The target was a bacterial Roadblock/LAMTOR2 domain-containing protein, or possibly a single domain of it. Its binding site spanned helices, strands and loops, included both ends of the chain, and mixed acidic with hydrophobic side chains.

Target sequence: MSFETILRSLVDEGKGILGAALMESDGIPIEQALAEPSDADDLLGGDLTVAGAEFGRILSEVAKASDAIGGGGVSEIVIGLARLSLVFARVEEEVVLVVALRPEGNLGQARYLMRRSLMAIRQEL

Starting binder, a 114-residue nanobody (VHH): DVQLQESGGGLVQAGGSLRLSCAASGSVNSFIVMGWWRQAPGKEREFVARILLGTKVKLADSVKGRFTISIDSAENTLALQMNRLKPEDTAVYYCFAKDKEKYWGQGTQVTVSS

Predicted starting complex, target first:
Amino acid sequence: MSFETILRSLVDEGKGILGAALMESDGIPIEQALAEPSDADDLLGGDLTVAGAEFGRILSEVAKASDAIGGGGVSEIVIGLARLSLVFARVEEEVVLVVALRPEGNLGQARYLMRRSLMAIRQEL
Amino acid sequence: DVQLQESGGGLVQAGGSLRLSCAASGSVNSFIVMGWWRQAPGKEREFVARILLGTKVKLADSVKGRFTISIDSAENTLALQMNRLKPEDTAVYYCFAKDKEKYWGQGTQVTVSS
Repeated sequence: MSFETILRSLVDEGKGILGAALMESDGIPIEQALAEPSDADDLLGGDLTVAGAEFGRILSEVAKASDAIGGGGVSEIVIGLARLSLVFARVEEEVVLVVALRPEGNLGQARYLMRRSLMAIRQEL
Repeated sequence: DVQLQESGGGLVQAGGSLRLSCAASGSVNSFIVMGWWRQAPGKEREFVARILLGTKVKLADSVKGRFTISIDSAENTLALQMNRLKPEDTAVYYCFAKDKEKYWGQGTQVTVSS
């Protein structure tokens, strides 16, 4: 199963998902799937690459903070913005899954679909 | 259609070295993942090493410090340098590559005698 197929399924099944991307922890893109252009282009600047790269760096700092308090590895981060939410889930140490979600989207469903996708993605690595 | 062909396997004494190569019919730089898995008799195939997007290396804990994975763009091959070999490293070693699909080589036997 390709990464594209996994991400497409996630985007198509989720309510209000603008896009999903798989990337290295430093923001280098591996694959992405976007919702229809009329939805994604207005909010994501065309794709998730810039958002992933910018907020991906924050993931490293969150991991450092967690280590400092003995919290262990960071599995998930949810960032609520005025125009969208970004949900980051760690696939493995150097691979991250990110989902962009509309304000009216279903965060719980998105997180469930992301967890299911992590299993599939890990099998393909 | 991608084809992978391993070479470099053989019999070596413990403490010795071997270098495996994997030739690909397509460019080795075009794959999202390239790597090596191994399977000993009666065991499941286990992860050895991989390169993600030609840059990010991961090694199994059992081989860290002894094995090195690399891409040789000039020869269009994936390589696995295996040093300080142990009898426990005896297995069939499979080259692995992924773009949209997964591709496996036929395997090369590595036997480490004590």

None of these binders was made or assayed, so all structures and outcomes are computed predictions. Residues are numbered sequentially along each chain, without an antibody numbering scheme.

In the starting model, binder I32 in CDR1 lay against target F3 and I30. In CDR2, L52, L53 and K56 rested on target E24, with L52 also reaching target I30. Salt bridges joined binder K56 to target D26, and binder R50 and K58 to target E92. In CDR3, K98 and K102 paired with target E124, and K100 met target S2. Each candidate was built from and compared with the parent, meaning the best design up to that point.

Candidate 1 combined V33->R with K98->M and ranked worse than the parent. Binder V33 had only grazed target L125, whereas K98 had packed against target F3 and E124, formed a salt bridge with E124 and hydrogen-bonded to the M1 backbone. The mutant could not be placed reliably. Methionine cannot make those polar bonds, and arginine may have crowded target L125, but the two effects were not separated.

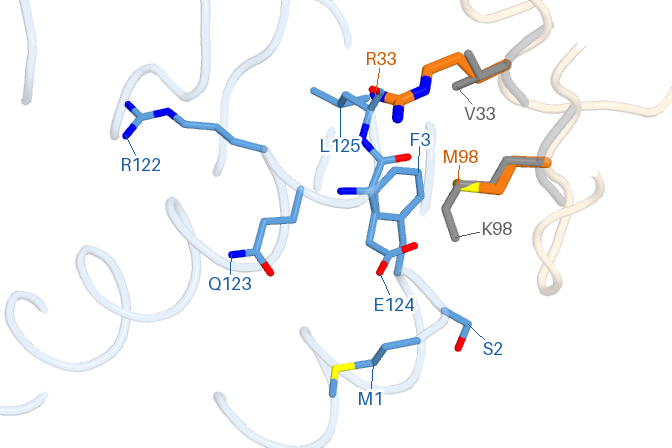
V33->R and K98->M are overlaid on the parent's pose near target M1, S2, F3 and R122 to L125, with old side chains gray, new ones orange and target residues blue. Only one of the repeated predictions is pictured each time, with dashes for its possible hydrogen bonds; the text follows the consensus of the predictions, so the two can differ.

Candidate 2, L53->N, was predicted to be advantageous. The CDR2 leucine had simply leaned on target E24, while the asparagine hydrogen-bonded to E24 and to the backbone of target P29. A small, neutral amide probably suited these polar groups better than a hydrocarbon did. This design became the parent.

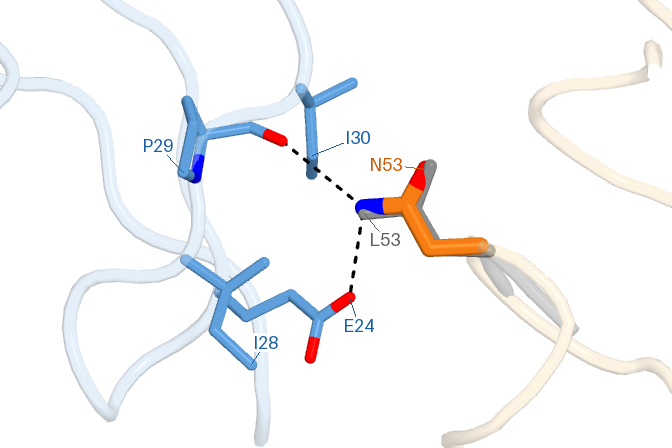
L53->N is shown beside target E24, I28, P29 and I30.

Candidate 3 paired I32->D with L52->F and gave a large predicted loss. In the parent, both positions supplied aliphatic packing, I32 against target F3 and I30, and L52 against target E24 and I30. No dependable binding geometry emerged for the mutant. A charge on this hydrophobic patch, an oversized ring, or both could have been responsible.

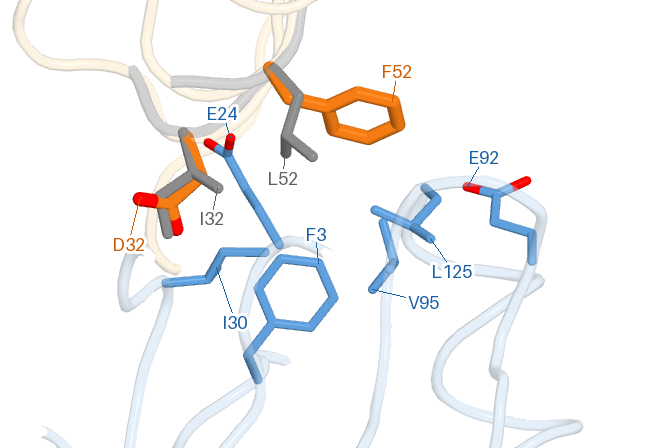
I32->D and L52->F are superimposed on the parent's pose near target F3, E24 and I30.

Candidate 4, K100->N, was predicted to be tolerated, ranking about level with the parent. The CDR3 lysine had only brushed target M1 and S2, and the asparagine settled against S2. With no salt bridge to lose, the positive charge appeared dispensable. The parent was retained.

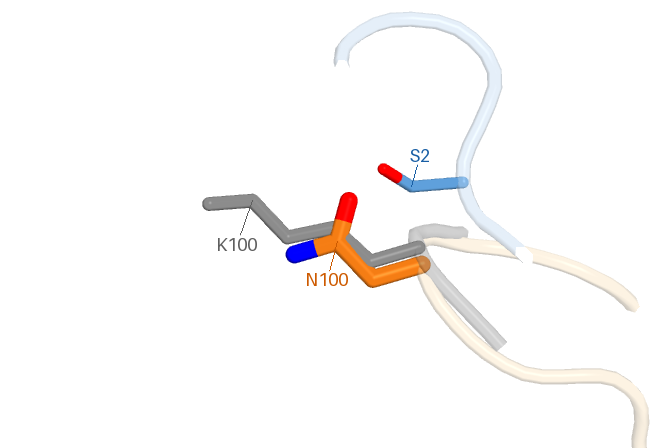
K100->N is shown next to target S2.

Candidate 5 introduced N53->D and underperformed severely in silico. Binder N53 had hydrogen-bonded to target E24 and the P29 backbone, and with aspartate the binder's position became uncertain. Although nearly identical in shape, aspartate lacks the amide's hydrogen-bond donor and would probably repel target E24.

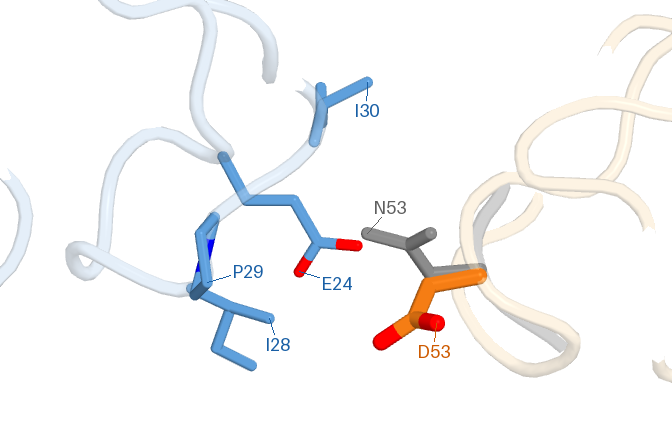
N53->D appears with target E24, I28, P29 and I30.

In candidate 6, R50->N was predicted to destabilize the complex greatly. The CDR2 arginine had formed a salt bridge with target E92, and the mutant had no well-defined placement. Asparagine is uncharged and was probably too short to engage that carboxylate.

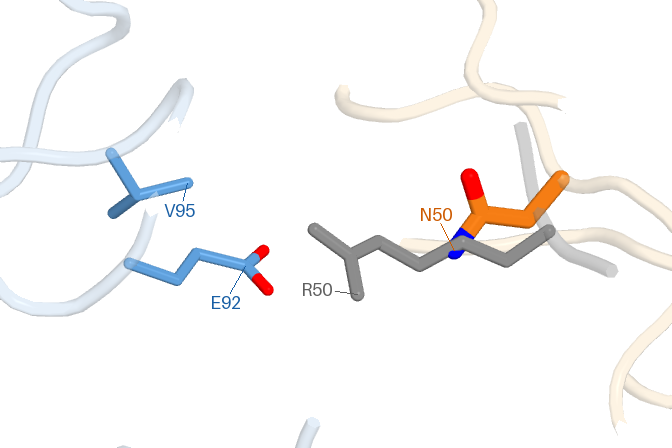
R50->N is shown with target E92 and V95.

Candidate 7 carried N53->R and K102->E, and it ranked far worse. It gave up the amide that bonded to target E24 and P29, along with a CDR3 lysine lying against target E124, and its own contacts could not be assigned. Arginine may have been too long despite its complementary charge, and glutamate may have been repelled by target E124. Neither mutation was examined alone.

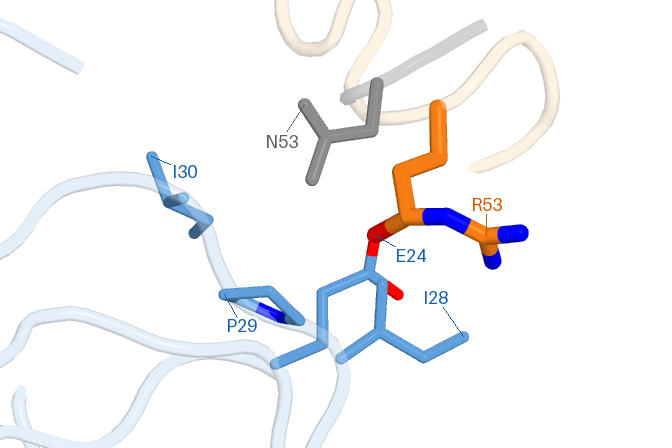
The N53->R mutation is drawn near target E24, I28, P29 and I30.

Candidate 8, with N53->M and V57->N, underperformed in silico. Binder V57 had made only glancing contact with target E94, whereas N53 had been hydrogen-bonded to target E24 and P29. Methionine's inability to replace those bonds is a plausible cause, although the paired mutations and an unreliable model left this unsettled.

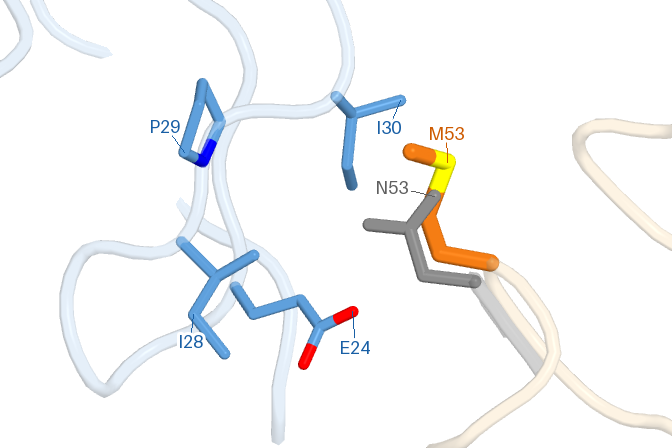
The N53->M mutation is shown among target E24, I28, P29 and I30.

Candidate 9 joined I32->W to K56->H, a pair predicted to be highly damaging. Binder I32 had sat against target F3 and I30, and K56 had lain along target E24 while pairing with D26. The mutant gave no trustworthy arrangement. Tryptophan may have been too bulky, and the shorter, mostly neutral histidine is a poor substitute for lysine in a salt bridge.

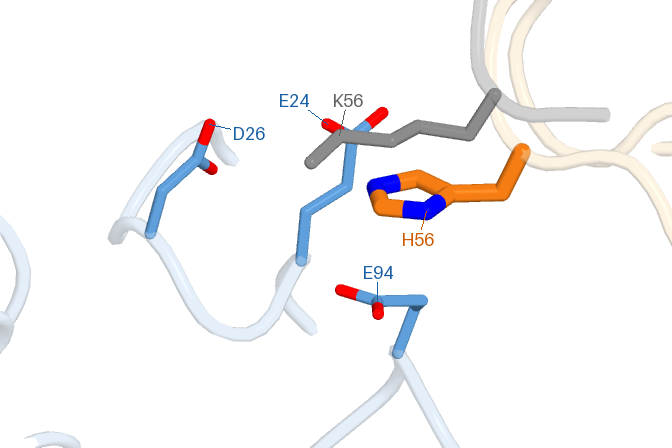
The K56->H mutation appears beside target E24, D26 and E94.

In candidate 10, R50->Y and L52->G together produced a large predicted loss. Tyrosine removed the charge that had paired with target E92, and glycine removed the side chain that had covered target E24 and I30. Either change in CDR2 might explain why the binder no longer docked convincingly.

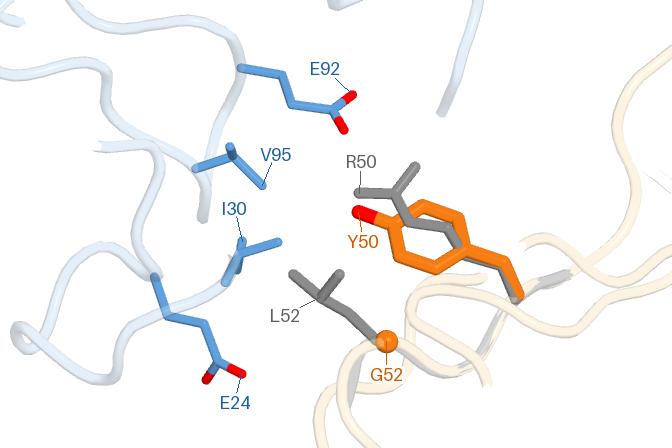
R50->Y and L52->G are laid onto the parent's pose near target E24, I30, E92 and V95.

Candidate 11, K56->Y, ranked far worse than the parent. The lysine had offered packing against target E24 and a salt bridge to D26, while the tyrosine's contacts could not be established. Because position 56 changed alone, the result suggested that this acidic patch favored a flexible cation over a neutral ring.

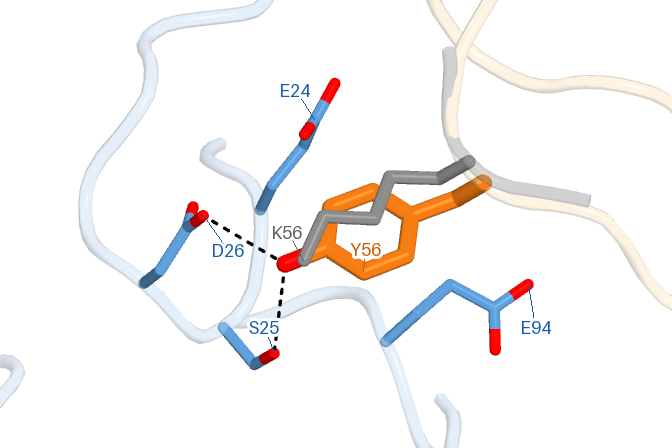
K56->Y is shown with target E24, S25, D26 and E94.

Candidate 12 combined K56->R with K100->N and outperformed the parent in silico. Binder R56 kept the salt bridge to target D26 and added others to E24 and E94, packing along both glutamates. Binder N100 rested on target S2, and their backbones shared a hydrogen bond. Since K100->N alone had made little difference to the same parent, the gain probably came mainly from arginine, whose broad guanidinium group can span neighboring carboxylates. Both mutations were carried forward.

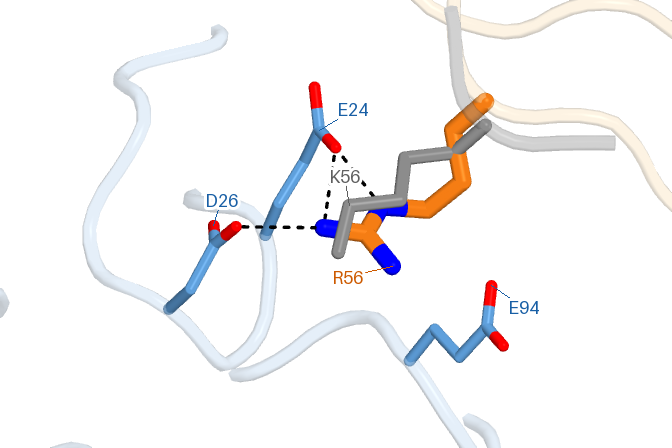
The K56->R mutation is drawn with target E24, D26 and E94.

Candidate 13, I32->D on its own, was predicted to be severely damaging. In this parent the isoleucine lay against target F3, and its replacement left the complex poorly defined. A carboxylate is costly to strip of water and would gain little from a phenyl ring. This mutation might therefore have sufficed for the loss in candidate 3, leaving the effect of L52->F unknown.

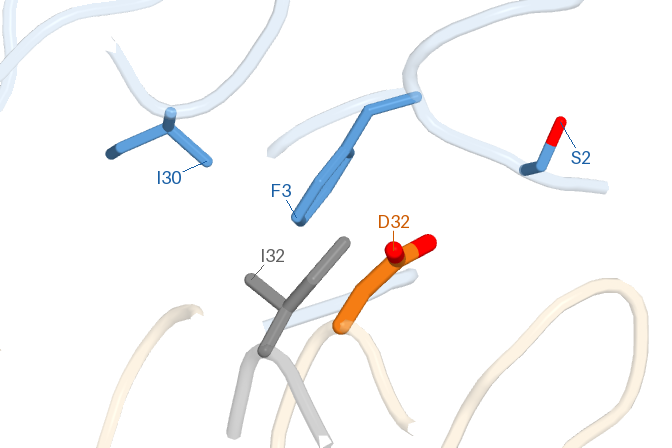
I32->D is shown near target S2, F3 and I30.

Candidate 14 carried V57->Q and ranked about the same as the parent. The valine's marginal contact with target E94 gave way to a glutamine with no persistent partner on the target. This CDR2 position seemed to contribute little to the interface, and the mutation was not kept.

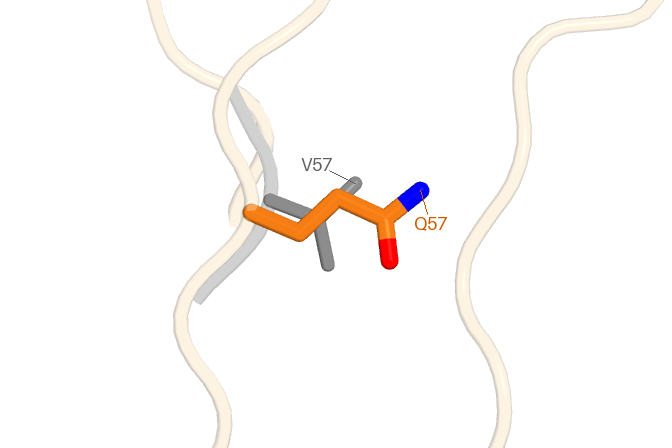
V57->Q is shown on the binder, with no target residue close enough to draw.

With N53->F, candidate 15 underperformed by a wide margin in silico. The phenyl group could not reproduce the hydrogen bonds to target E24 and the P29 backbone, and no reliable placement was found. Leucine had been accommodated here in the starting design, so the ring's bulk and rigidity may have added to the cost of losing the amide.

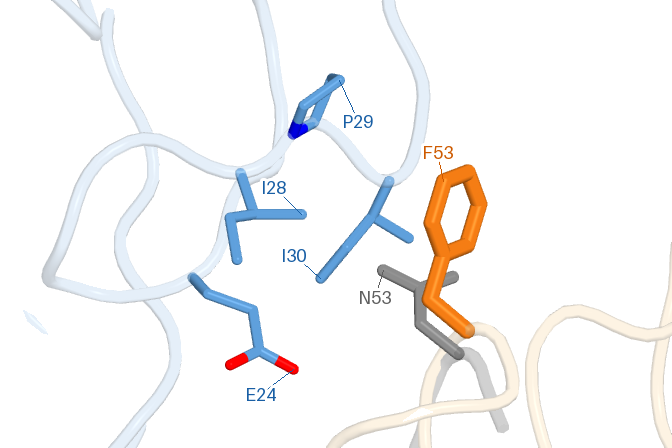
N53->F appears alongside target E24, I28, P29 and I30.

Candidate 16, R50->T, was predicted to destabilize the complex strongly. Threonine could not maintain the salt bridge to target E92, and the binder's orientation became uncertain. As with the asparagine and tyrosine variants, binder K58 was still present but apparently could not compensate, pointing to a need for a long, positive side chain at position 50.

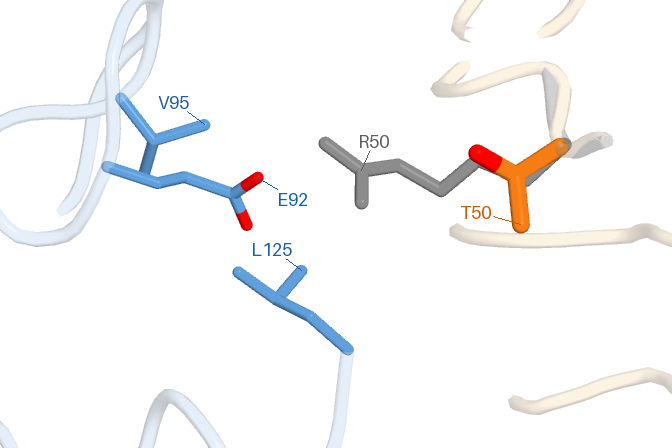
R50->T is overlaid on the parent's pose beside target E92, V95 and L125.

Candidate 17 introduced K98->N and was predicted to stabilize the complex. The CDR3 lysine had bonded to the target M1 backbone, packed against F3 and E124, and formed a salt bridge with E124. Asparagine instead hydrogen-bonded to both the side chain and backbone of target E124. Elsewhere, binder V33 now packed against target L125, and binder N100 gained hydrogen bonds to the backbone of target F3 and E4. The shorter side chain may have let the loops sit closer, outweighing the lost ion pair. This design became the parent.

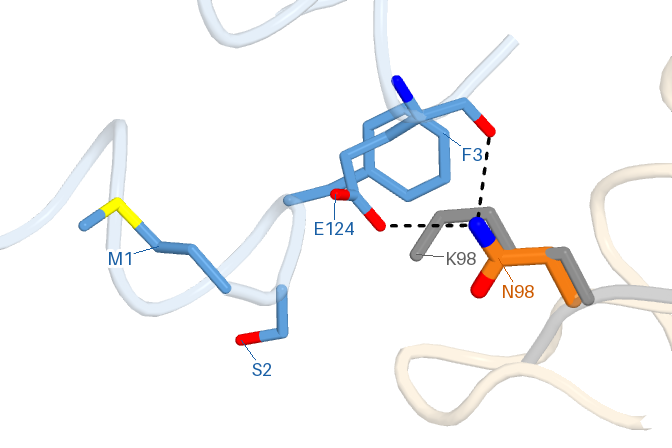
K98->N is shown with target M1, S2, F3 and E124.

Candidate 18 paired N29->S with D99->S and ranked worse. Neither original binder residue had a stable contact with the target. S29 in CDR1 likewise had none, and S99 in CDR3 only skimmed target S2 and F3. However, binder N100 lost its packing against target S2 and its hydrogen bonds to the F3 and E4 backbone. An indirect change in loop shape is plausible, although it could not be traced to either mutation. The parent was retained.

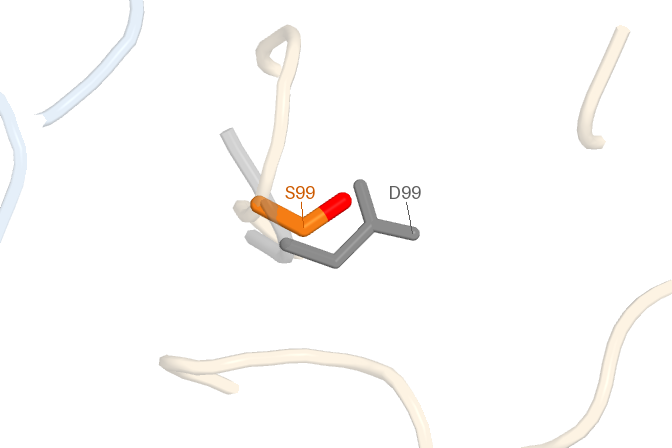
The D99->S mutation is shown with no target residue near enough to be drawn.

The best design overall was candidate 17, which carried L53->N, K56->R, K98->N and K100->N. It ranked far better than the starting nanobody, and its interface was predicted with moderate confidence.

Final sequence: DVQLQESGGGLVQAGGSLRLSCAASGSVNSFIVMGWWRQAPGKEREFVARILNGTRVKLADSVKGRFTISIDSAENTLALQMNRLKPEDTAVYYCFANDNEKYWGQGTQVTVSS

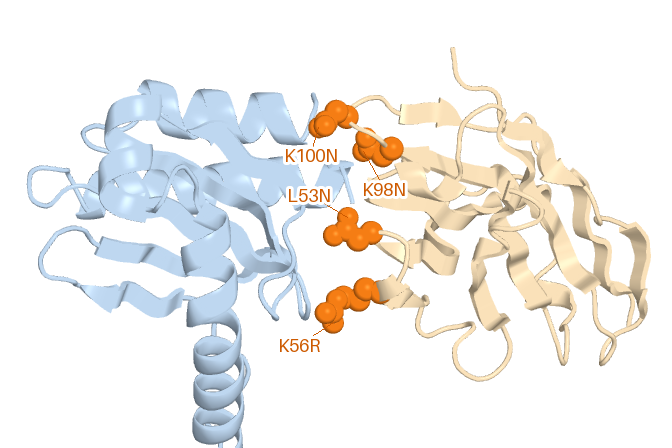
The whole final complex is shown with the target pale blue, the binder pale orange and the side chains that differ from the start as orange spheres.

Taken together, the predictions favored long, positive CDR2 side chains facing the target's acidic surface: arginine at binder position 50 for target E92, and arginine at 56 for target E24, D26 and E94. Binder K58 and K102 kept salt bridges to target E92 and E124, respectively, although neither was varied alone. Where the target offered backbone groups, the models favored a compact, neutral amide. Asparagine suited binder position 53, against target E24 and P29, and position 98, against target E124. It also engaged the target's N-terminal backbone from position 100, though that mutation had been neutral alone. Modest aliphatic residues completed the modelled interface, with binder I32 on target F3, V33 on target F3 and L125, and L52 on target I30.

The predictions disfavored aspartate at binder positions 32 and 53, aromatic rings at 53 and 56, and uncharged replacements for R50. Evidence against enlarging I32 or V33, replacing L52, reversing the charge of K102, or altering the loop residues N29 and D99 came only from paired mutations and was less certain.